# Exploring an antibody's interface with an RTX protein

Our starting design is an antibody Fv modelled against a Pseudomonadota sequence from the RTX family of calcium-binding cytotoxins and bacteriocins. Every structure and every effect on binding here is computed, not measured.

Target: MTVSGDSGGRSSGDDNDSLYGGNGNDVLEGGTGNDYLSGEGGSDTYVFNSGWGQDTINNYDTTSGRSDVIAFGTGIATDQLWFRRVNADLEVSLIGSTDKTTLSNWYAGSVYHVDQFTTADGKRLSDTQVDSLVQAMASFSPPVSGQTTLPQNYRDALEGVIAANWK

Starting design: VH: EVQLVQSGAEVKKPGESLKISCKGSGYDYALVLIGWVRQMPGKGLEWMGIINIFVLLTRYSPSFQGQVTISADKSITTAYLQWSSLKASDTAMYYCAREDFDLAARALDLWGQGTLVTVSS VL: DIVMTQTPLSSPVTLGQPASISCRSSQSPVYNRIPESLSWLQQRPGQPPRLLIYEGSKRYSGVPDRFSGSGAGTDFTLKISRVEAEDVGVYYCMQNLGGRPTFGGGTKVEIK

The predicted pose of the binder on its target:
């Protein structure tokens, strides 16, 4: 089942959706706006395209054998995704923009993890590789708004870790 | 539970080299960013630099760039501060401190006990 | 670098009375959705510094509630509501905007 939020570019405030997948294998796409997404049971895919806004995922899921995925759309490269810990949450953002996804309670237990992240060019990052990126990126502030590629000093420090973990 | 334990006090002469250490005791996934702070006798605190012990990336205060070397050995969770040639003006207390990156504000929330370095002829 | 200016340099206080320490930054220590990168440290005689307050006003774990931080923009204050004997020491403000910390000059709190 595909569950989609309002992506039509409505007035601000009307674009903030809550999407629930239920027990099936679902595809959730909040579109624009600041959305709340929960796939619940089953193997679910959360889709993010550039301009997605500031979304929150609660992926609490105890389904045996599940495969929950965050899929980044066309034009989003692995070296444009910034990973940081904020309290118990994992924050993944698109550099140079305000687009951000907060994965609630990621550090509270693996039941909250998605199993992998994907980019449209076929790269994959497993949940067990996330901390390597978070620890490496801790040396830098996220690139400022408008800076859509990594500065050279960031790239020199980070490109090896990014390439080693996204495969 | 997690502590930063520094190497002992040092008495040295000008021109000698020195390497002091800061070791994390116990596991802590947030023990990644270790900074060094100088306190000259009777003076305030001065930030010298920081290392990410996971990727071995260092950043120095402009005042200390080229004056000291910061390094680490991740396998034993240890950061180092090193001089190739000590000066009498290097006489000070040296602290290591963790920058806690999961607080967002990056406060220095865990401090070593300090290493007193005395450099005199 | 962001210059941190503390006042007073010395604060003799009668036991049980309040103390107030001011810190002014040369520019706001707020960057890109990170709230005030302003911390307060305590250094008791003969001891390393310890964290009291982070993000301008948040008390670090284990810090007594008689310590409070306040302020915004470039002006920040640490208050001790009732000074106790163990509060003797030097207090530093610190900013860490952009990952290059600078410290205030320190304020000595002592019992008169």
């Amino acid at each position: 089942m595909t569950v989609s939020g309002d992506s039509g570019g409505r007035s601000s405030g009307d674009d903030n959706d809550s999407l629930y997948g239920g027990n099936g294998n679902d595809v959730l796409e909040g579109g624009t706006g600041n959305d709340y997404l929960s796939g619940e049971g089953g193997s679910d895919t959360y889709v993010f395209n550039s301009g997605w806004g500031q979304d929150t995922i609660n992926n609490y899921d105890t389904t045996s054998g599940r495969s929950d995925v965050i899929a980044f759309g066309t034009g989003i490269a692995t070296d444009q995704l910034w990973f940081r810990r904020v309290n118990a949450d994992l924050e993944v953002s698109l550099i140079g923009s305000t687009d951000k996804t907060t994965l609630s309670n990621w550090y509270a237990g693996s039941v909250y993890h998605v199993d992998q992240f994907t980019t449209a060019d076929g790269k994959r990052l497993s949940d067990t590789q996330v901390d390597s990126l978070v620890q490496a990126m801790a040396s830098f502030s996220p690139p400022v708004s408008g800076q859509t590629t990594l500065p050279q000093n960031y790239r020199d420090a980070l490109e090896g870790v990014i390439a080693a973990n996204w495969k | 539970e997690v502590q930063l334990v520094q190497s002992g006090a040092e008495v040295k002469k000008p021109g000698e080299s020195l390497k002091i250490s800061c070791k994390g005791s116990g596991y802590d996934y947030a023990l990644v960013l270790i900074g060094w702070v100088r306190q000259m006798p009777g003076k305030g605190l001065e930030w010298m630099g920081i290392i990410n012990i996971f990727v071995l990336l260092t950043r120095y205060s402009p005042s200390f760039q080229g004056q000291v070397t910061i390094s680490a050995d991740k396998s034993i969770t240890t950061a180092y501060l090193q001089w190739s040639s000590l000066k009498a003006s290097d006489t000070a207390m040296y602290y290591c401190a963790r920058e806690d990156f999961d607080l967002a504000a990056r406060a220095l929330d865990l401090w070593g006990q300090g290493t007193l370095v005395t450099v005199s002829s | 670098d962001i210059v941190m200016t503390q006042t007073p340099l010395s604060s003799p206080v009668t036991l049980g009375q309040p103390a107030s320490i001011s810190c002014r930054s040369s520019q706001s220590p707020v960057y890109n959705r990170i709230p005030e990168s302003l911390s307060w440290l305590q250094q008791r005689p003969g001891q390393p510094p310890r964290l009291l307050i982070y993000e301008g006003s948040k008390r670090y774990s284990g810090v007594p509630d008689r310590f409070s931080g306040s302020g915004a923009g470039t002006d920040f204050t640490l208050k001790i509501s009732r000074v106790e004997a163990e509060d003797v020491g030097v207090y530093y403000c610190m900013q860490n905007l952009g990952g290059r910390p600078t410290f205030g000059g320190g304020t000595k709190v002592e019992i008169k």

H: and L: mark the binder's heavy and light chains, target residues have no prefix, and numbering runs sequentially along each chain.

The heavy chain gathers around a target helix. H:N52 hydrogen-bonds to S139 and the Q135 backbone, while H:R59 and H:R106 bond to the backbones of S139 and A138, respectively. H:V32, H:F54, H:V55, H:L57 and H:F101 supply nonpolar packing around them. Elsewhere, H:Y29 and H:D102 meet R85, and L:Y31 rests against S141. This design is our first reference, the running best against which a variant is judged.

## H:Y29F and H:V32F

Which direction does predicted binding move with these replacements? Sharply downward, so the reference stays.

H:Y29 hydrogen-bonds to R85, which phenylalanine, lacking the hydroxyl, cannot do in the same way. A ring in place of the small H:V32 may also crowd Q135. The variant cannot be placed reliably on the target, so both explanations are inferences.

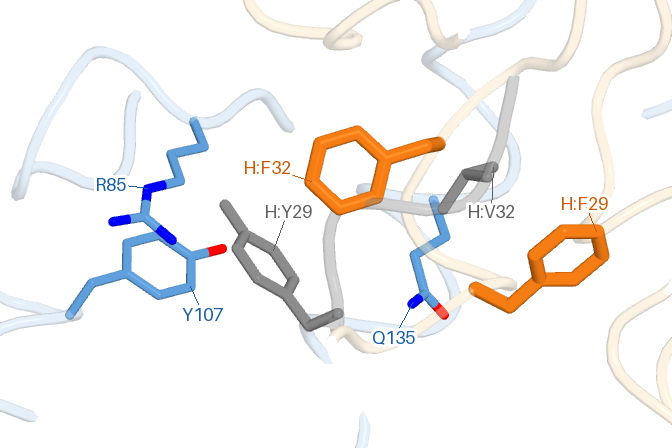
H:Y29F and H:V32F overlaid on the reference pose near R85, Y107 and Q135, with old side chains gray, new ones orange and target residues blue. Each close-up shows one of several predicted models, with close polar atoms joined by dashes; only those that persist from model to model count as bonds in the text.

## H:V32L, H:D102K and L:R33D

Before these go on the order sheet, do they hurt binding? No, they are predicted to help, and all three enter the reference.

L:R33 only grazes T98, whereas L:D33 forms a salt bridge with K100. H:L32 keeps the packing against Q135. H:K102 brings a positive charge close to R85, normally a cost, but its backbone hydrogen-bonds to that of N87. Further away, H:A104 gains a backbone hydrogen bond to R84 and L:Y31 reaches the V144 backbone, while H:Y29 loses its bond to Q135. The salt bridge plausibly contributes, though no replacement is isolated.

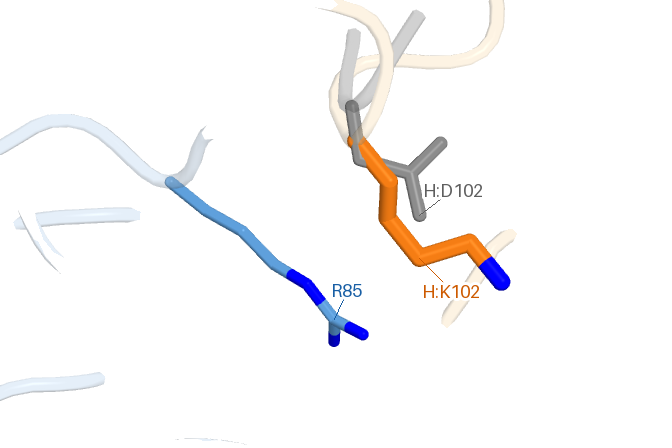
H:D102K beside target R85.

## H:L32Y, H:N52L and L:D33R

Is modelled binding worse or better with this trio? Far worse, and none of it is kept.

No dependable pose emerges, but the old contacts suggest reasons. Leucine cannot reproduce the side-chain hydrogen bonds of H:N52, arginine would face K100 with a like charge, and tyrosine adds bulk beside Q135.

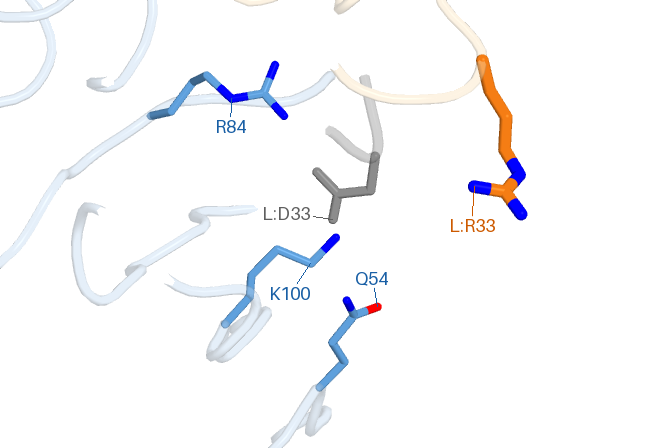
L:D33R overlaid on the reference pose near Q54, R84 and K100.

## H:N52I, H:R59N and L:Y31H

Would these replacements make the binder better? Probably not; the prediction is much worse, and the reference holds.

All three disturb hydrogen-bonding residues: H:N52 and H:R59 around S139, and L:Y31 along the backbone from P142 to V144. Isoleucine is nonpolar, and the shorter asparagine and histidine may not reach the old partners, although the variant's placement is uncertain.

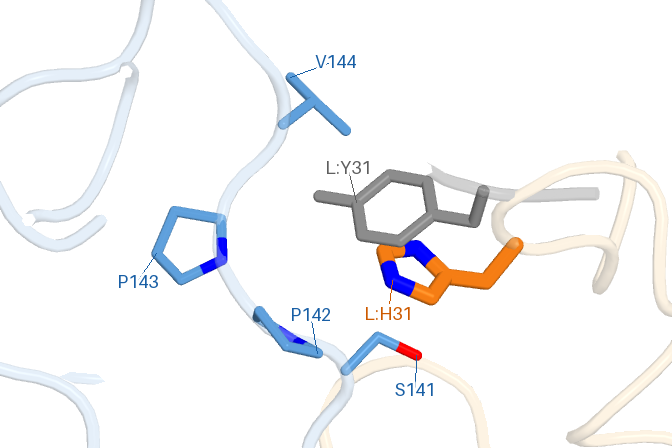
L:Y31H beside S141, P142, P143 and V144.

## H:N52Q, H:L57V and L:G98D

How does this set alter the predicted interaction? It is greatly diminished, so the set is dropped.

Without a trustworthy pose, we can only reason from the reference. Glutamine keeps the amide of H:N52, but its extra carbon may misalign it. Valine has less reach than H:L57 toward F140 and A157, and aspartate adds charge where L:G98 skims S141.

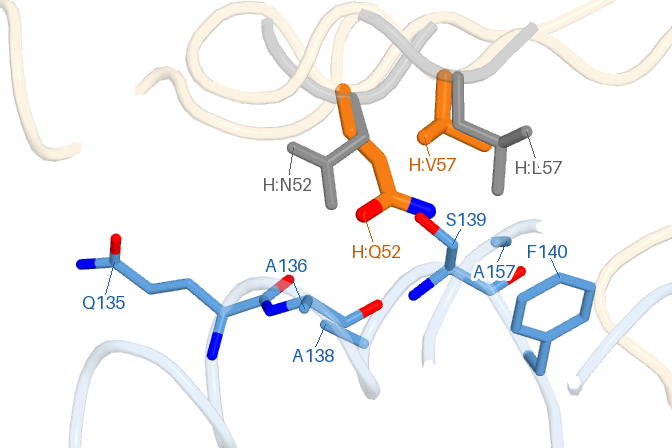
H:L57V and H:N52Q overlaid on the reference pose near Q135, S139, F140 and A157.

## H:L33V, L:Y31W and L:I34E

Which way does computed binding move here? Steeply downward, leaving the reference unchanged.

In the reference, H:L33 lies against A138, L:Y31 follows the S141 to V144 loop, and L:I34 touches R84 and P142. Valine may leave a gap, and tryptophan trades a hydroxyl for bulk. Glutamate could in principle pair with R84, but there is no reliable pose to show whether it does.

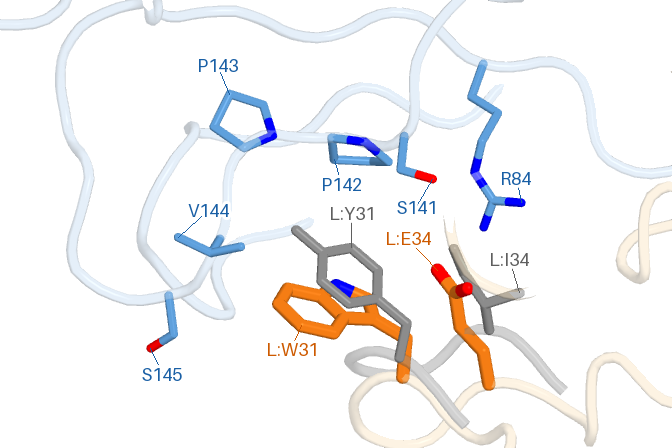
L:Y31W and L:I34E overlaid on the reference pose near R84 and S141 through S145.

## H:L57N, L:Y31V and L:G98D

Before we order this variant, is it expected to hurt binding? Yes, badly, and it is set aside.

Asparagine puts a polar group where H:L57 meets the nonpolar F140 and A157. Valine removes both the ring and the hydroxyl that L:Y31 offers the loop around P142, and L:G98D may crowd S141. Any of these could explain why the variant finds no convincing position.

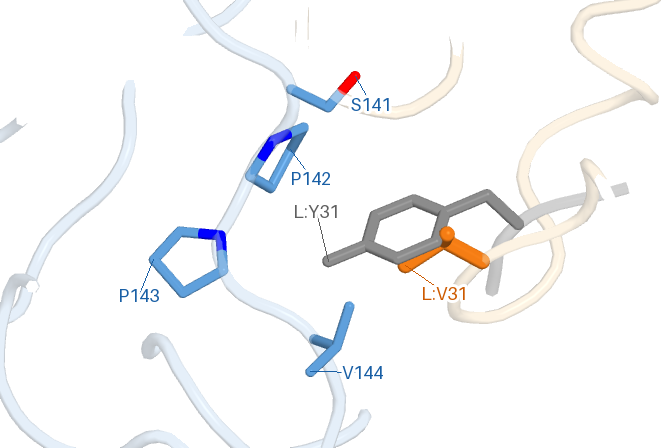
L:Y31V beside the target loop from S141 to V144.

## H:N52F, H:F101M and H:R106Y

Is binding predicted to be worse or better with these three? Much worse, so the reference stands.

Each old residue engages the helix region. Aromatic rings would probably disrupt the hydrogen bonds of H:N52 and H:R106, while flexible methionine may cover V134 and A138 less well than H:F101. The new contacts cannot be assigned with confidence.

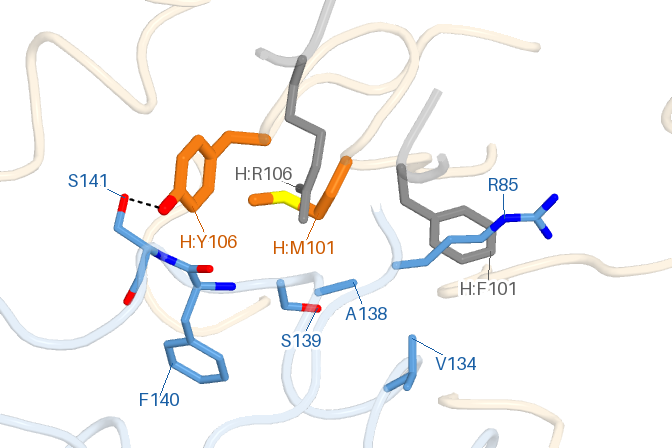
H:F101M and H:R106Y near R85, V134 and A138 through S141.

## L:Y31R, L:D33T and L:G99A

Would these light-chain replacements improve the binder? Probably not; it looks worse in the prediction and is not carried forward.

L:R31 merely brushes the loop where tyrosine packs and hydrogen-bonds. L:T33 rests against T98, giving up the K100 salt bridge, and L:A99 loses glycine's faint contact with S141. The light chain's thinner contact with the target likely accounts for the decline.

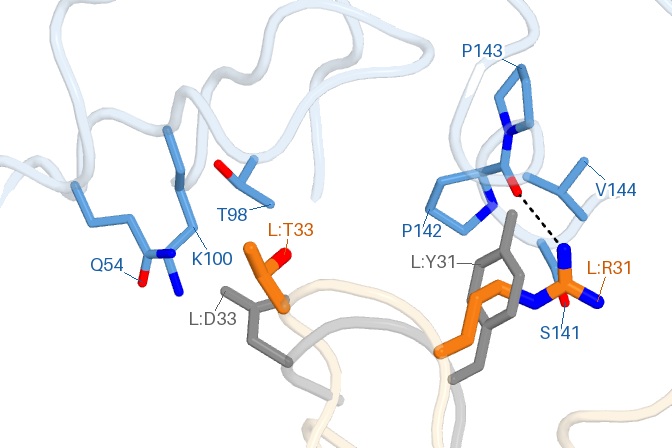
L:Y31R and L:D33T near Q54, T98, K100 and S141 through V144.

## L:D33N and L:I34D

How does this pair alter the modelled interaction? It is enhanced, and the variant becomes the reference.

L:N33 exchanges the K100 salt bridge for a hydrogen bond to Q54. L:D34 replaces isoleucine's packing against R84 and P142 with a salt bridge to R84. Meanwhile, H:A104 trades its bond to R84 for contact with V86, and L:Y31 loses its bonds to the P142 and V144 backbones. Matching the charge of R84 may outweigh these losses, but the two replacements cannot be separated.

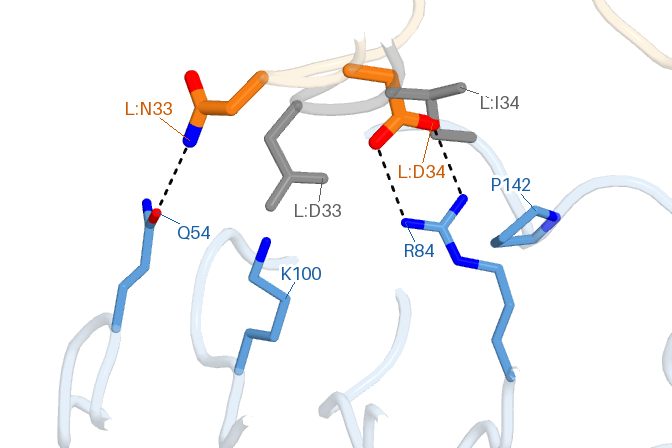
L:D33N and L:I34D near Q54, R84, K100 and P142.

## H:Y29M, H:A107P and L:N33D

In which direction do these replacements take predicted binding? Upward, and all three join the reference.

L:D33 lets go of Q54 and recovers the K100 salt bridge, so neighboring aspartates now face K100 and R84. H:A104 loses its contact with V86. Neither heavy-chain replacement touches the target steadily, before or after, so contacts do not explain any part they play.

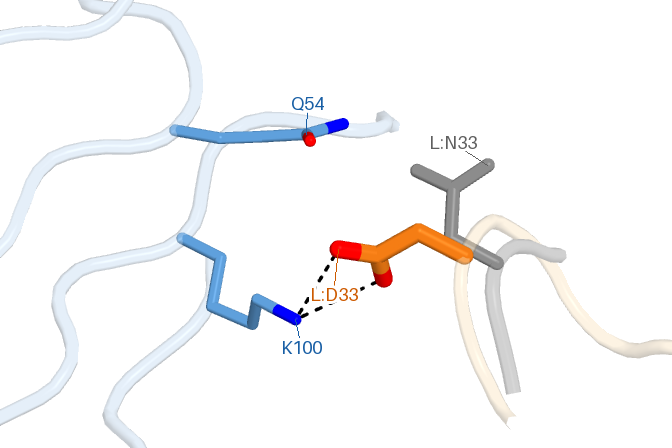
L:N33D beside Q54 and K100.

## H:N52L, H:L57Y and L:G98H

Before this set is ordered, does it harm binding? Yes, predicted binding suffers severely, and we keep the reference.

Leucine removes the amide of H:N52, and tyrosine may be too large beside F140 and A157. L:G98 now makes a backbone hydrogen bond to S141, which could depend on glycine's small size or flexibility. The variant's pose is too uncertain to distinguish these possibilities.

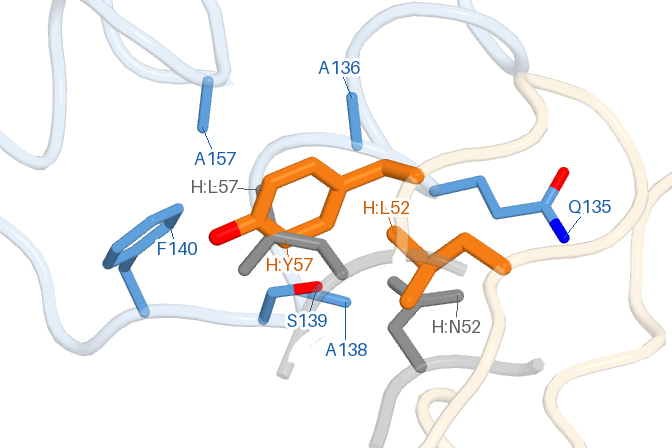
H:N52L and H:L57Y near Q135, S139, F140 and A157.

## H:L33W, H:N52F and L:D33R

Is computed binding worse or better with this combination? Worse by a wide margin, so it is discarded.

No credible arrangement is found. Large rings at H:L33 and H:N52 may crowd the helix around A138 and S139, with phenylalanine also forfeiting asparagine's hydrogen bonds. Arginine would turn the attraction to K100 into repulsion.

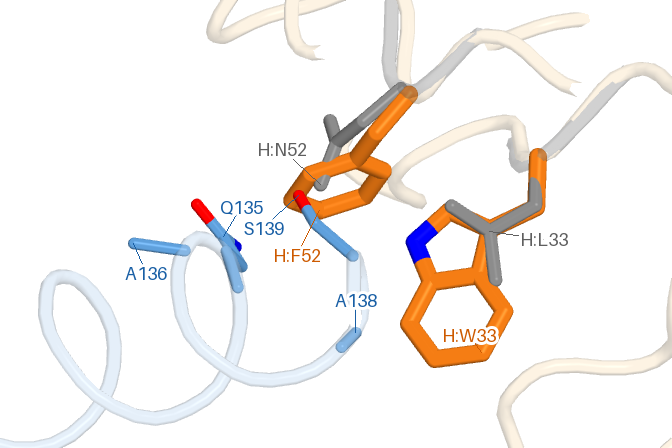
H:N52F and H:L33W overlaid on the reference pose near Q135, A136, A138 and S139.

## H:L31D and H:N52L

Would this pair make a better binder? Probably not; it is predicted to be far worse, and the reference remains.

H:L31 has no consistent target contact, so suspicion falls on losing the bonds from H:N52 to Q135 and S139. Still, the variant has no settled pose, and a new charge at H:L31 could disturb its loop indirectly.

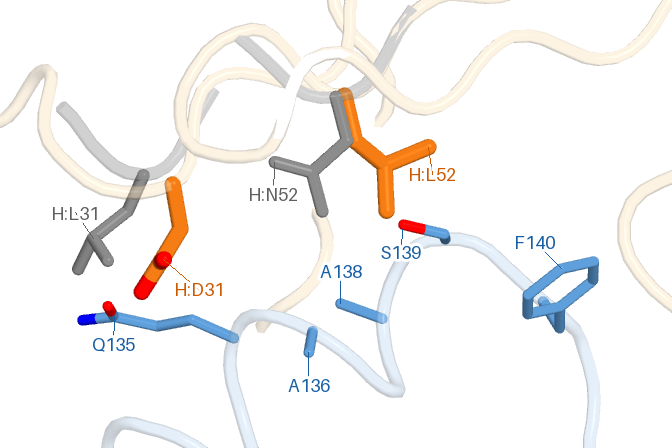
H:N52L and H:L31D overlaid on the reference pose near Q135, A136 and A138 through F140.

## The final design and what the target wants

The best design overall is the variant that adds H:Y29M, H:A107P and L:N33D. Relative to the start, it carries H:Y29M, H:V32L, H:D102K, H:A107P, L:R33D and L:I34D. Its predicted binding is far better, and its interface is modelled with confidence.

Final design: VH: EVQLVQSGAEVKKPGESLKISCKGSGYDMALLLIGWVRQMPGKGLEWMGIINIFVLLTRYSPSFQGQVTISADKSITTAYLQWSSLKASDTAMYYCAREDFKLAARPLDLWGQGTLVTVSS VL: DIVMTQTPLSSPVTLGQPASISCRSSQSPVYNDDPESLSWLQQRPGQPPRLLIYEGSKRYSGVPDRFSGSGAGTDFTLKISRVEAEDVGVYYCMQNLGGRPTFGGGTKVEIK

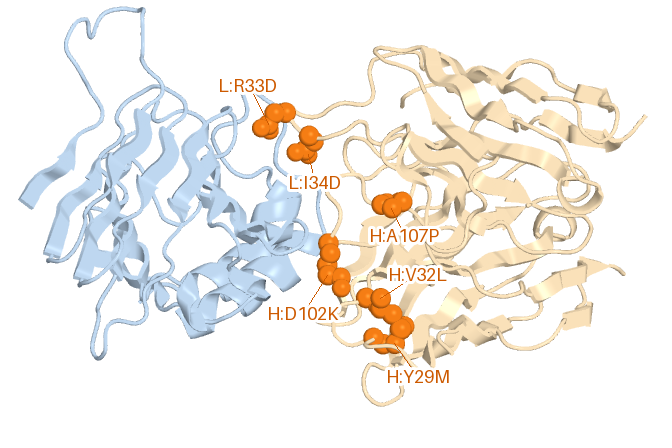
The whole final complex, with the target pale blue, the binder pale orange and side chains that differ from the start as orange spheres.

At the helix, the predictions favor hydrogen bonds surrounded by nonpolar packing. The small amide of H:N52 meets Q135 and S139, while the long H:R59 and H:R106 reach the target backbone. Around them, H:L33 and H:F101 cover A138, H:F54 covers Q135, H:V55 covers A136, and H:L57 covers F140 and A157.

On the light chain, they favor tyrosine at L:Y31 against P142 and P143, glycine at L:G98 beside S141, and acidic L:D33 and L:D34 opposite K100 and R84. The charge matching is imperfect, since L:D34 lies near E91 and H:K102 near R85.

The predictions argue against replacing H:N52, H:L57 or L:Y31, putting aromatic rings at H:L32 or H:L33, or returning arginine to L:D33. Every variant with such a change fares worse, though always alongside other replacements, so these are recurring patterns and not isolated effects.